The target is a TcmI family type II polyketide cyclase.

Target sequence: MTSRVLMVSRMKPASAETVARLFAEHDQSDLPLKFGVTSRTLFHYQGMTLHLIQAEQEIFDNLPQLHTDPSFQHLNGRLAEHMTPLVDDWQGIRDSRAMEFYHRSWI

Starting minibinder, the initial template: SKEEEMKKLFKRLKKKAEEILKKIEESLKKYEGLDDKDELIKEVIKKLKELRKEVKKFLKKLEKEYKKGNLNDEIKKAFRDIAWKFYGPGI

In silico complex, binder last:
């Protein structure tokens, strides 16, 4: 049924409020629902943003459709002013994805 | 060898940047063809045109630095900045 994606990016703590507003506005659109997103949580820790997405499907299977959606490009253009990649040789969003090595649910 | 590694890096970055450029052109054709454009679409078009210009400049710099034998980590960071703007975290 579900997938979990944790993405890690660099972000100054002062940007946290702005980034939250950008996602809140975006989450009013149909795009998260089209990709089966069921929850989004953002954390900041020591200059990093930790972005946890839960979804009914593997959202990385549909990246080409995502990148051609204007809502994605609009959000991404705004986020790029506040967030930067964690690694120098970053070539795409898969380079931001943490490896999940354990999961347990009591529900 | 270092020469083989530099050639592999050049080919990889050129291919990936040309891929981004192609996707930008396809998106611009699609968005500019819409009959009624709201403010979100207009802003995206403007940003993609700016990014297209950056990608073209990157491709010229990539070719120039490769011919000089000076392809290194700096060019990887330049590509990263372009890729982040197009493929970034806006999921």
């Amino acid at each position: 049924m579900t997938s979990r994606v944790l993405m890690v990016s660099r972000m100054k703590p002062a940007s946290a409020e702005t980034v939250a507003r950008l996602f809140a506005e975006h989450d009013q659109s149909d795009l998260p629902l089209k990709f089966g997103v069921t929850s989004r949580t953002l954390f900041h820790y020591q200059g990093m943003t930790l972005h946890l997405i839960q979804a009914e499907q593997e959202i990385f299977d549909n990246l080409p459709q995502l990148h051609t959606d204007p809502s994605f490009q609009h959000l991404n253009g705004r986020l790029a002013e506040h967030m930067t990649p964690l690694v120098d040789d970053w070539q795409g969003i898969r380079d931001s994805r943490a490896m999940e090595f354990y999961h347990r649910s009591w529900i | 060898s270092k020469e083989e590694e530099m050639k592999k890096l050049f080919k990889r970055l050129k291919k990936k940047a040309e891929e981004i450029l192609k996707k930008i052109e396809e998106s611009l054709k699609k968005y500019e063809g819409l009959d009624d454009k709201d403010e979100l679409i207009k802003e995206v078009i403007k940003k993609l045109k700016e990014l297209r210009k950056e990608v073209k400049k990157f491709l010229k710099k990539l070719e120039k630095e490769y011919k000089k034998g000076n392809l290194n980590d700096e060019i990887k960071k330049a590509f990263r900045d372009i890729a982040w703007k197009f493929y970034g975290p806006g999921i």

All structures and changes in binding described here are computational predictions, not experimental observations.

## Positions 12, 84 and 87

Glutamine in place of Arg12, threonine in place of Trp84 and asparagine in place of Tyr87 are together computed to be unfavorable. On the binder's third helix, Trp84 spreads its indole over target Ser9, Ala80, Met83, Thr84, Pro85 and Trp90; of these, threonine reaches only Ala80. Glutamine gives up a salt bridge to target Asp89, while asparagine gains a hydrogen bond to target His67. The lost packing and charge pairing may both matter.

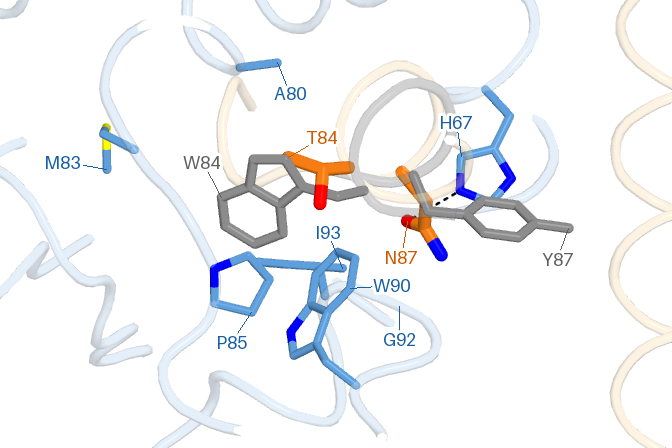
Threonine in place of Trp84 and asparagine in place of Tyr87, with old side chains gray, new ones orange, and target residues, including His67, Ala80 and Trp90, blue. Throughout, dashed lines are the polar contacts of just the one model drawn; some don't hold up in repeat predictions, and the text doesn't count them.

## Position 86

Glutamate in place of Phe86 is computed to be neutral. This residue, at the end of the third helix, stops touching target Gln73, and its backbone hydrogen bond moves to target Asn76. The aromatic ring appears dispensable, but the template stays unchanged.

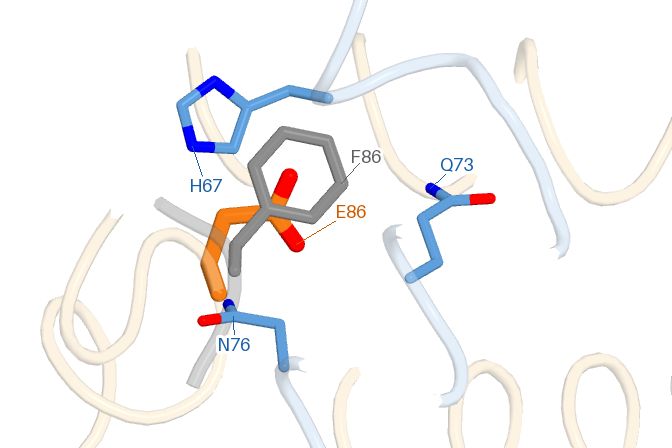
Glutamate in place of Phe86, beside target His67, Gln73 and Asn76.

## Position 40

With tyrosine in place of Leu40, computed binding is essentially unchanged. Leucine, on the second helix, lies against target Pro70 and His74. Tyrosine keeps the histidine contact but exchanges the proline for a hydrogen bond to target Ser71, apparently an even trade.

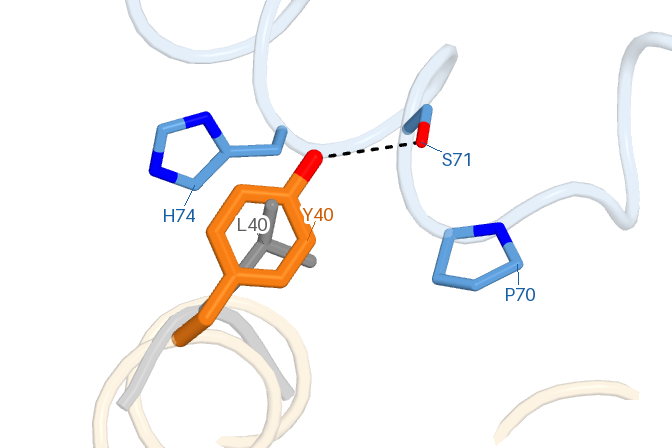
Tyrosine in place of Leu40, with target Pro70, Ser71 and His74.

## Positions 48 and 84

The mutant with histidine in place of Leu48 and valine in place of Trp84 is computed to be neutral. Valine retains only target Pro85 and Trp90 from the indole's broad footprint, while histidine settles against target Gln73, which leucine hardly reaches. Either the gain offsets the loss, or a small hydrophobic group does much of the indole's work.

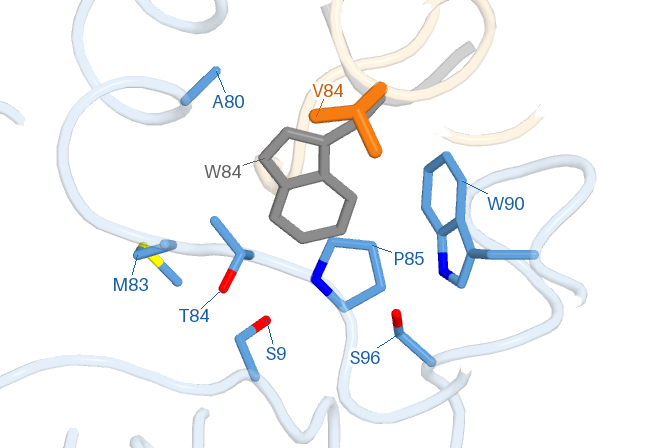
Valine in place of Trp84, near target Met83, Pro85 and Trp90.

## Positions 87 and 91

Arginine in place of Tyr87, combined with aspartate in place of Ile91, is computed to be strongly unfavorable. Both sites belong to the binder's terminal loop, where Ile91 nestles among target Met7, Ile53, Ile59, Phe60 and Leu66. Burying a carboxylate there would probably be costly, but the mutant cannot be modelled reliably, so its contacts are unknown.

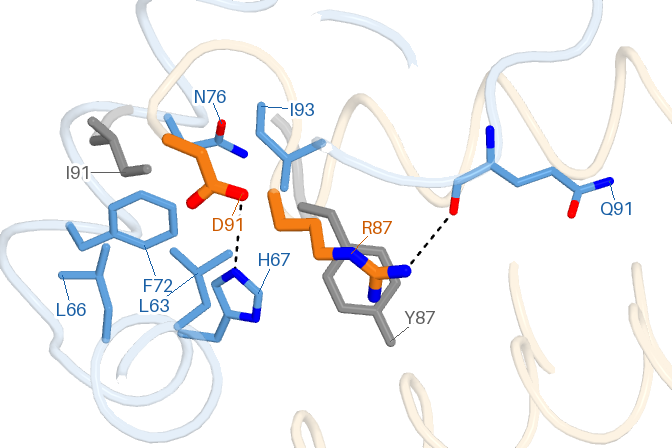
Aspartate in place of Ile91 and arginine in place of Tyr87, with target Leu66, His67 and Phe72.

## Positions 80 and 86

Glutamate in place of Arg80 and tyrosine in place of Phe86 make little computed difference. The salt bridge to target Asp88 disappears, but glutamate still touches target Pro85 and Trp90 and hydrogen-bonds to the backbone of target Asp89. Tyrosine adds contact with target His67. In this setting the salt bridge seems replaceable.

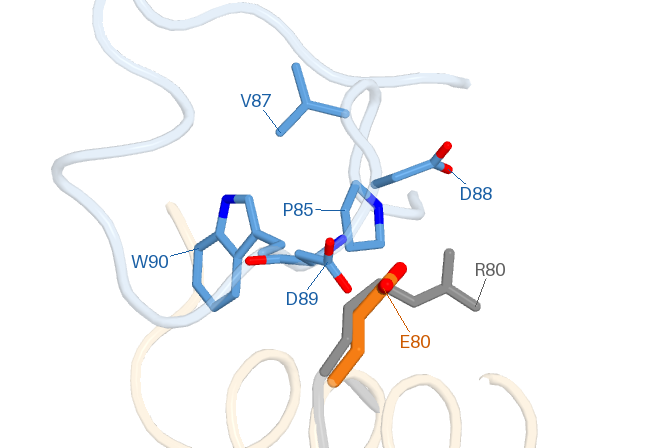
Glutamate in place of Arg80, beside target Pro85, Asp88, Asp89 and Trp90.

## Tyrosine at position 90

Tyrosine in place of Gly90 is computed to be unfavorable. The loop keeps its backbone hydrogen bond to target Asn76, and the ring adds contacts with target Phe23, His26, Phe72 and Leu75. However, binder Trp84 loses target Ala80 and binder Tyr87 loses target Trp90, suggesting that the ring is accommodated at its neighbors' expense.

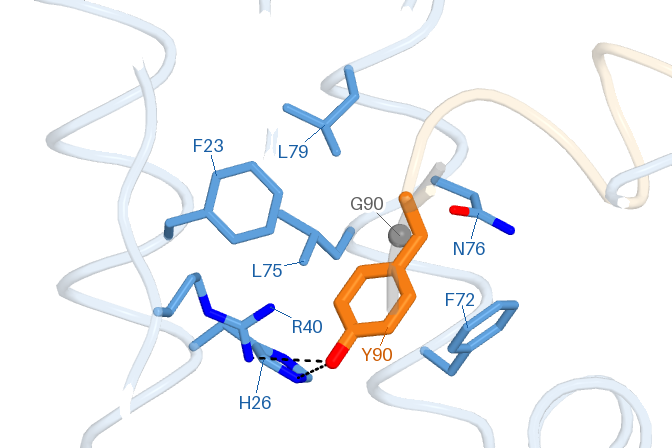
Tyrosine in place of Gly90, among target Phe23, His26, Phe72 and Asn76.

## Leucine at position 90

The computed effect of leucine in place of Gly90 is unfavorable. Leucine reaches target Leu63 and Phe72, yet binder Trp84 and Tyr87 suffer the same losses as with tyrosine. Added bulk, whether aliphatic or aromatic, seems to disturb the seating of the loop.

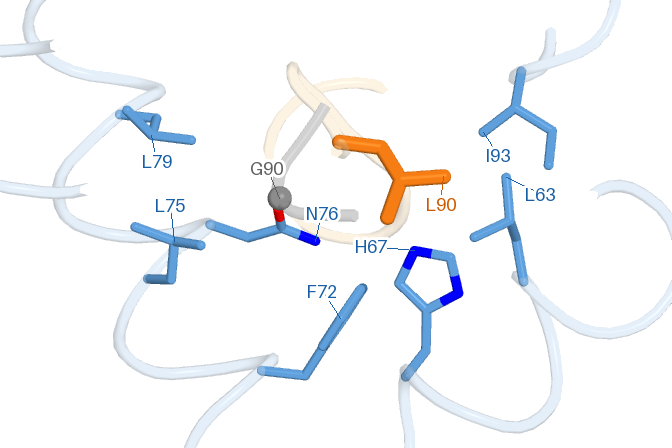
Leucine in place of Gly90, near target Leu63, Phe72 and Asn76.

## Position 88

Glutamine in place of Gly88 is computed to be highly unfavorable. This loop glycine only grazes target Phe72, Asn76, Trp90 and Ile93, and the mutant yields no trustworthy structure for comparison. The site may lack room for a side chain, or require backbone angles that glycine adopts most easily.

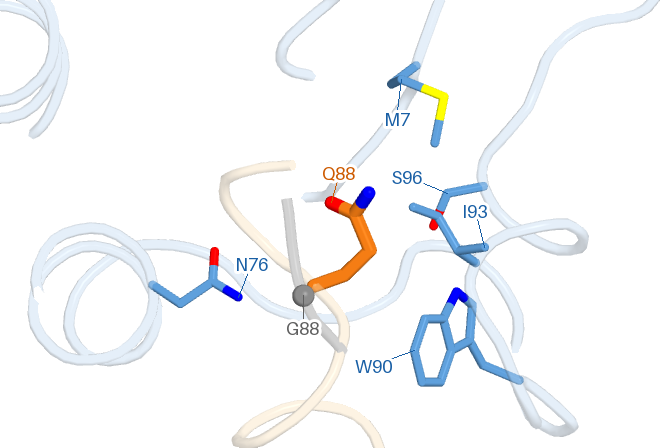
Glutamine in place of Gly88, with target Asn76, Trp90 and Ile93.

## Positions 44, 86 and 87

A mutant carrying isoleucine in place of Val44, tryptophan in place of Phe86 and lysine in place of Tyr87 is computed to be strongly unfavorable. Isoleucine trades target His74 for Pro70, tryptophan leaves target Gln73, and lysine keeps target His67 but loses Trp90 and Gly92. Other contacts along the first two helices also lapse, suggesting a general loosening that cannot be assigned to one mutation.

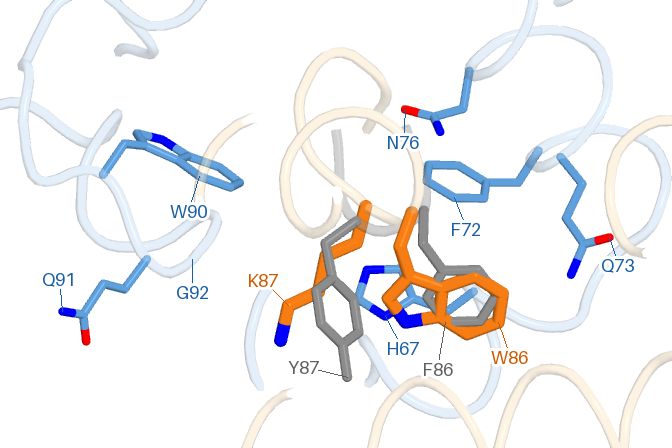
Lysine in place of Tyr87 and tryptophan in place of Phe86, near target His67, Gln73 and Trp90.

## Tryptophan at position 90

For tryptophan in place of Gly90, the computed change is unfavorable. The position loses its backbone hydrogen bond to target Asn76, and the indole enters the hydrophobic pocket around target Met7, Ile53, Ile59 and Phe60. It appears to compete there with binder Ile91, which loses touch with target Ile59.

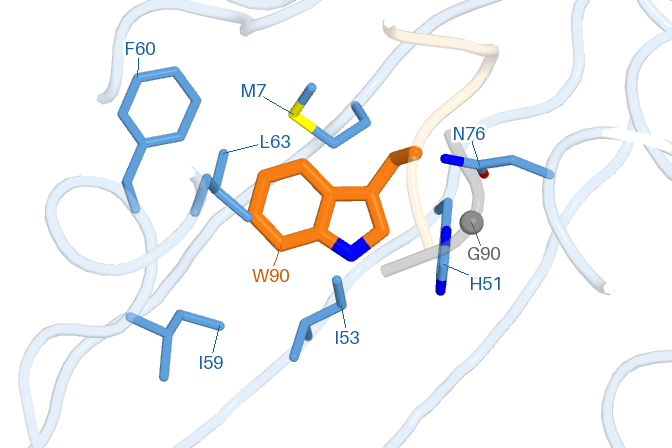
Tryptophan in place of Gly90, among target Met7, Ile53, Ile59 and Phe60.

## Position 23

Tyrosine in place of Lys23 is computed to be favorable. The lysine, on the first helix, has no lasting target contact, whereas the ring rests against target Pro64, His67 and Thr68. The likely benefit is that it covers unused surface without sacrificing existing contacts. This mutant becomes the template.

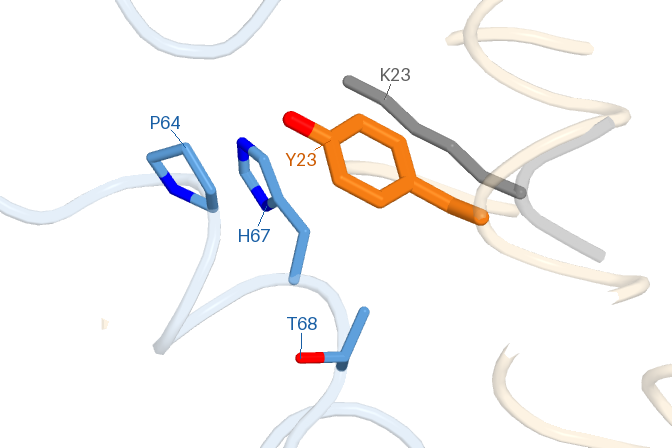
Tyrosine in place of Lys23, beside target Pro64, His67 and Thr68.

## Positions 76 and 80

Together, isoleucine in place of Lys76 and serine in place of Arg80 are computed to be favorable. Isoleucine leans on target Asp89, which lysine only brushes. Serine forgoes arginine's salt bridge to target Asp88 and hydrogen-bonds to the backbone of target Trp90. Close fit may count for more than charge along this acidic loop. Both mutations enter the template.

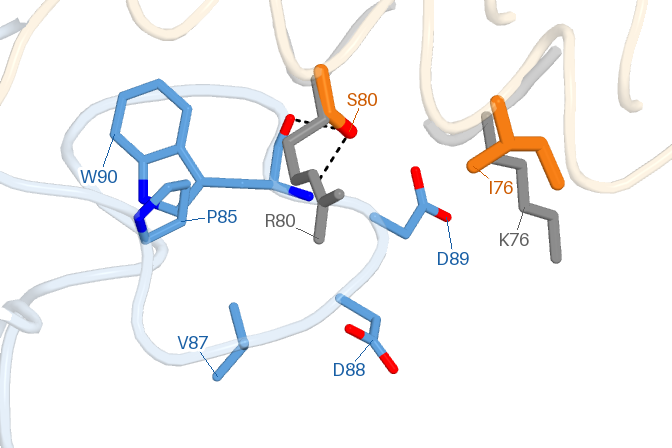
Serine in place of Arg80 and isoleucine in place of Lys76, with target Asp88, Asp89 and Trp90.

## Positions 40 and 83

Pairing serine in place of Leu40 with tyrosine in place of Ala83 is computed to be very unfavorable. Serine loses target Pro70, while tyrosine adds target Gly92 to alanine's contacts. Binder Tyr23 also parts from target Pro64. Lost hydrophobic packing, a bulky ring shifting the helices, or both could be responsible.

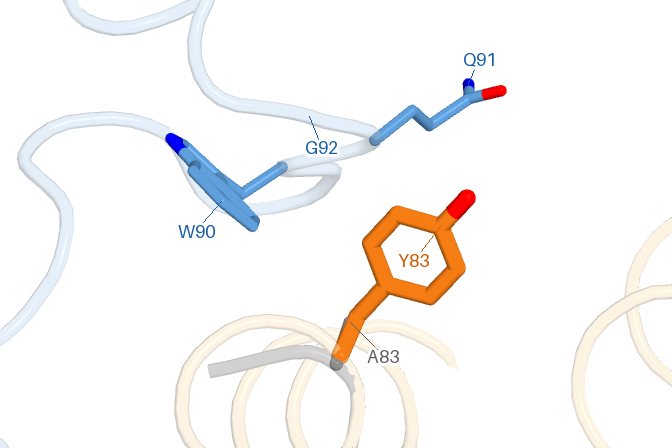
Tyrosine in place of Ala83, against target Trp90, Gln91 and Gly92.

## Positions 47, 77 and 87

The mutant with tyrosine in place of Lys47, arginine in place of Lys77 and alanine in place of Tyr87 is computed to be favorable. Position 47 exchanges a salt bridge to target Glu81 for packing against target Gly77, and arginine scarcely reaches target Asp88. Alanine fits against target His67 and Phe72, while binder Gly88 gains a backbone hydrogen bond to target Asn76. The smaller residue may let the loop settle, although its effect is not isolated. All three mutations join the template.

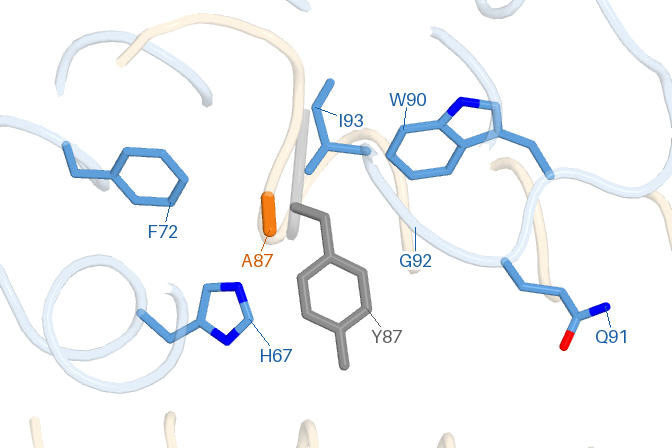
Alanine in place of Tyr87, near target His67, Phe72 and Trp90.

## Positions 12 and 41

Histidine in place of Arg12 and tryptophan in place of Ile41 are computed to be strongly unfavorable. Histidine keeps a hydrogen bond to target Gln91 but, being shorter and largely uncharged, lacks the salt bridge to target Asp89. Tryptophan touches target Pro70 as isoleucine does, yet binder Leu40 loses that contact, perhaps through crowding.

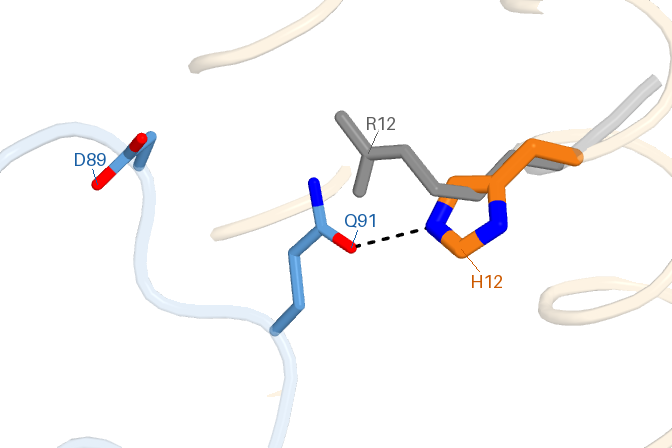
Histidine in place of Arg12, with target Asp89 and Gln91.

## Positions 27 and 84

With alanine in place of Ser27 and tyrosine in place of Trp84, the computed change is highly unfavorable. Alanine lacks the hydroxyl for serine's hydrogen bond to target Gln73. Tyrosine preserves much of the indole's packing and bonds to target Ser9, but loses target Ala80 and the hydrogen bond to the backbone of target Met83. Either mutation could account for the penalty.

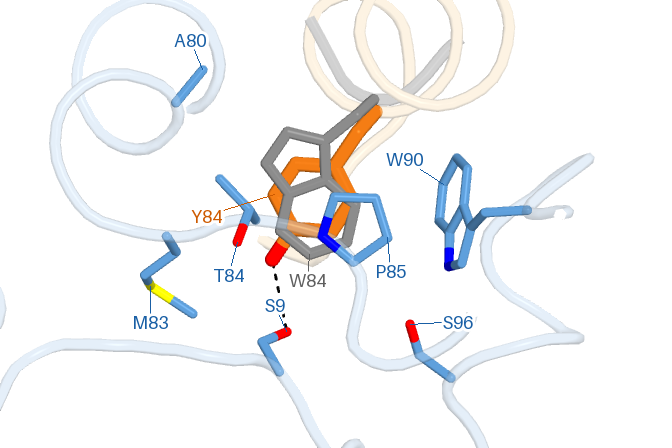
Tyrosine in place of Trp84, among target Ser9, Met83, Pro85 and Trp90.

## Positions 31, 40 and 84

Methionine in place of Tyr31, glutamine in place of Leu40 and alanine in place of Trp84 are jointly computed to be very unfavorable. Methionine forfeits hydrogen bonds to target Thr68 and Gln73, glutamine loses target Pro70, and alanine retains only target Pro85 and Trp90. Thinning the contacts of all three helices at once probably explains the large effect.

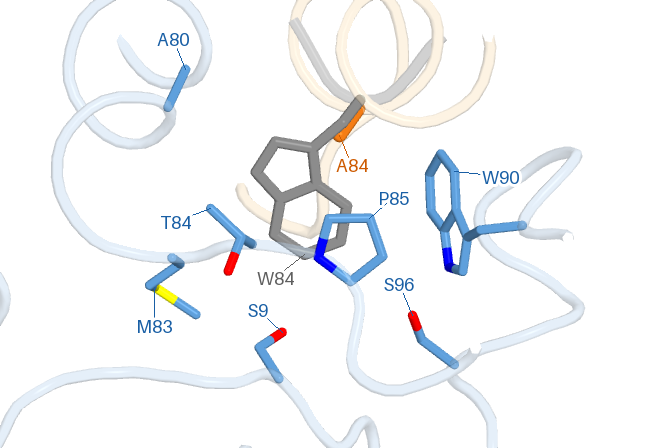
Alanine in place of Trp84, near target Met83, Pro85 and Trp90.

## Positions 26, 30 and 91

The combination of aspartate in place of Glu26, serine in place of Lys30 and glutamate in place of Ile91 is computed to be unfavorable. Position 26 has little contact to lose, but serine drops lysine's hydrogen bond to the backbone of target Thr68. Glutamate leaves target Met7, Ile59 and Leu66 and bonds to target His67, consistent with a charge avoiding the hydrophobic pocket.

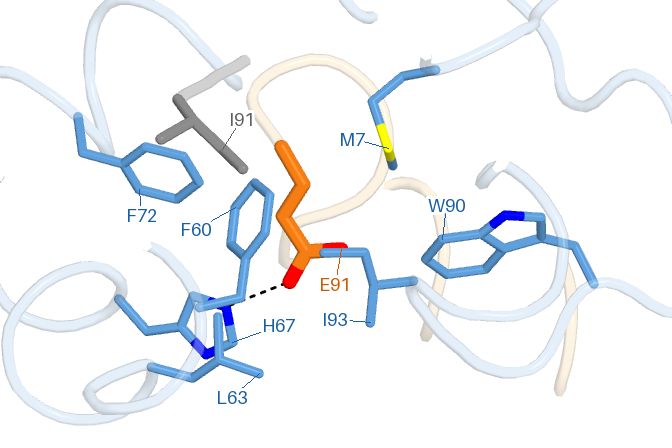
Glutamate in place of Ile91, with the old binder overlaid on the new pose, near target Met7, His67, Phe72 and Ile93.

## What the predictions favor

The best design overall carries Tyr23, Tyr47, Ile76, Arg77, Ser80 and Ala87, and is computed to be far more favorable than the start.

Final sequence: SKEEEMKKLFKRLKKKAEEILKYIEESLKKYEGLDDKDELIKEVIKYLKELRKEVKKFLKKLEKEYKKGNLNDEIIRAFSDIAWKFAGPGI

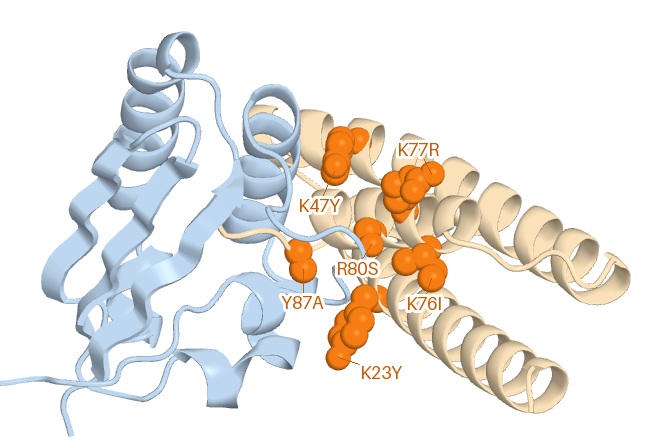
The final complex, with the target pale blue, the binder pale orange, and side chains that differ from the start as orange spheres.

The predictions favor a compact terminal loop on the binder. Glycines at 88 and 90 offer backbone hydrogen bonds to target Asn76, alanine suffices at 87, and a hydrophobic residue at 91 meets target Met7, Ile59 and Leu66. Larger residues at either glycine are disfavored, even where they add contacts, as are both mutants with an acidic residue at 91.

On the binder's helices, the clearest predicted gain comes from an aromatic ring at 23, against target Pro64, His67 and Thr68. Combined mutations lend less direct support to hydrogen-bonding side chains at 27 and 31, arginine at 12 opposite target Asp89, tyrosine at 47, isoleucine at 76, and small residues at 80 and 83. Tryptophan gives the broadest packing at 84, though valine is tolerated alongside binder His48. Position 40 accepts leucine or tyrosine, and 86 tolerates either a ring or glutamate. Overall, the predictions favor adding close packing along the helices while keeping the loop uncrowded and its tip hydrophobic.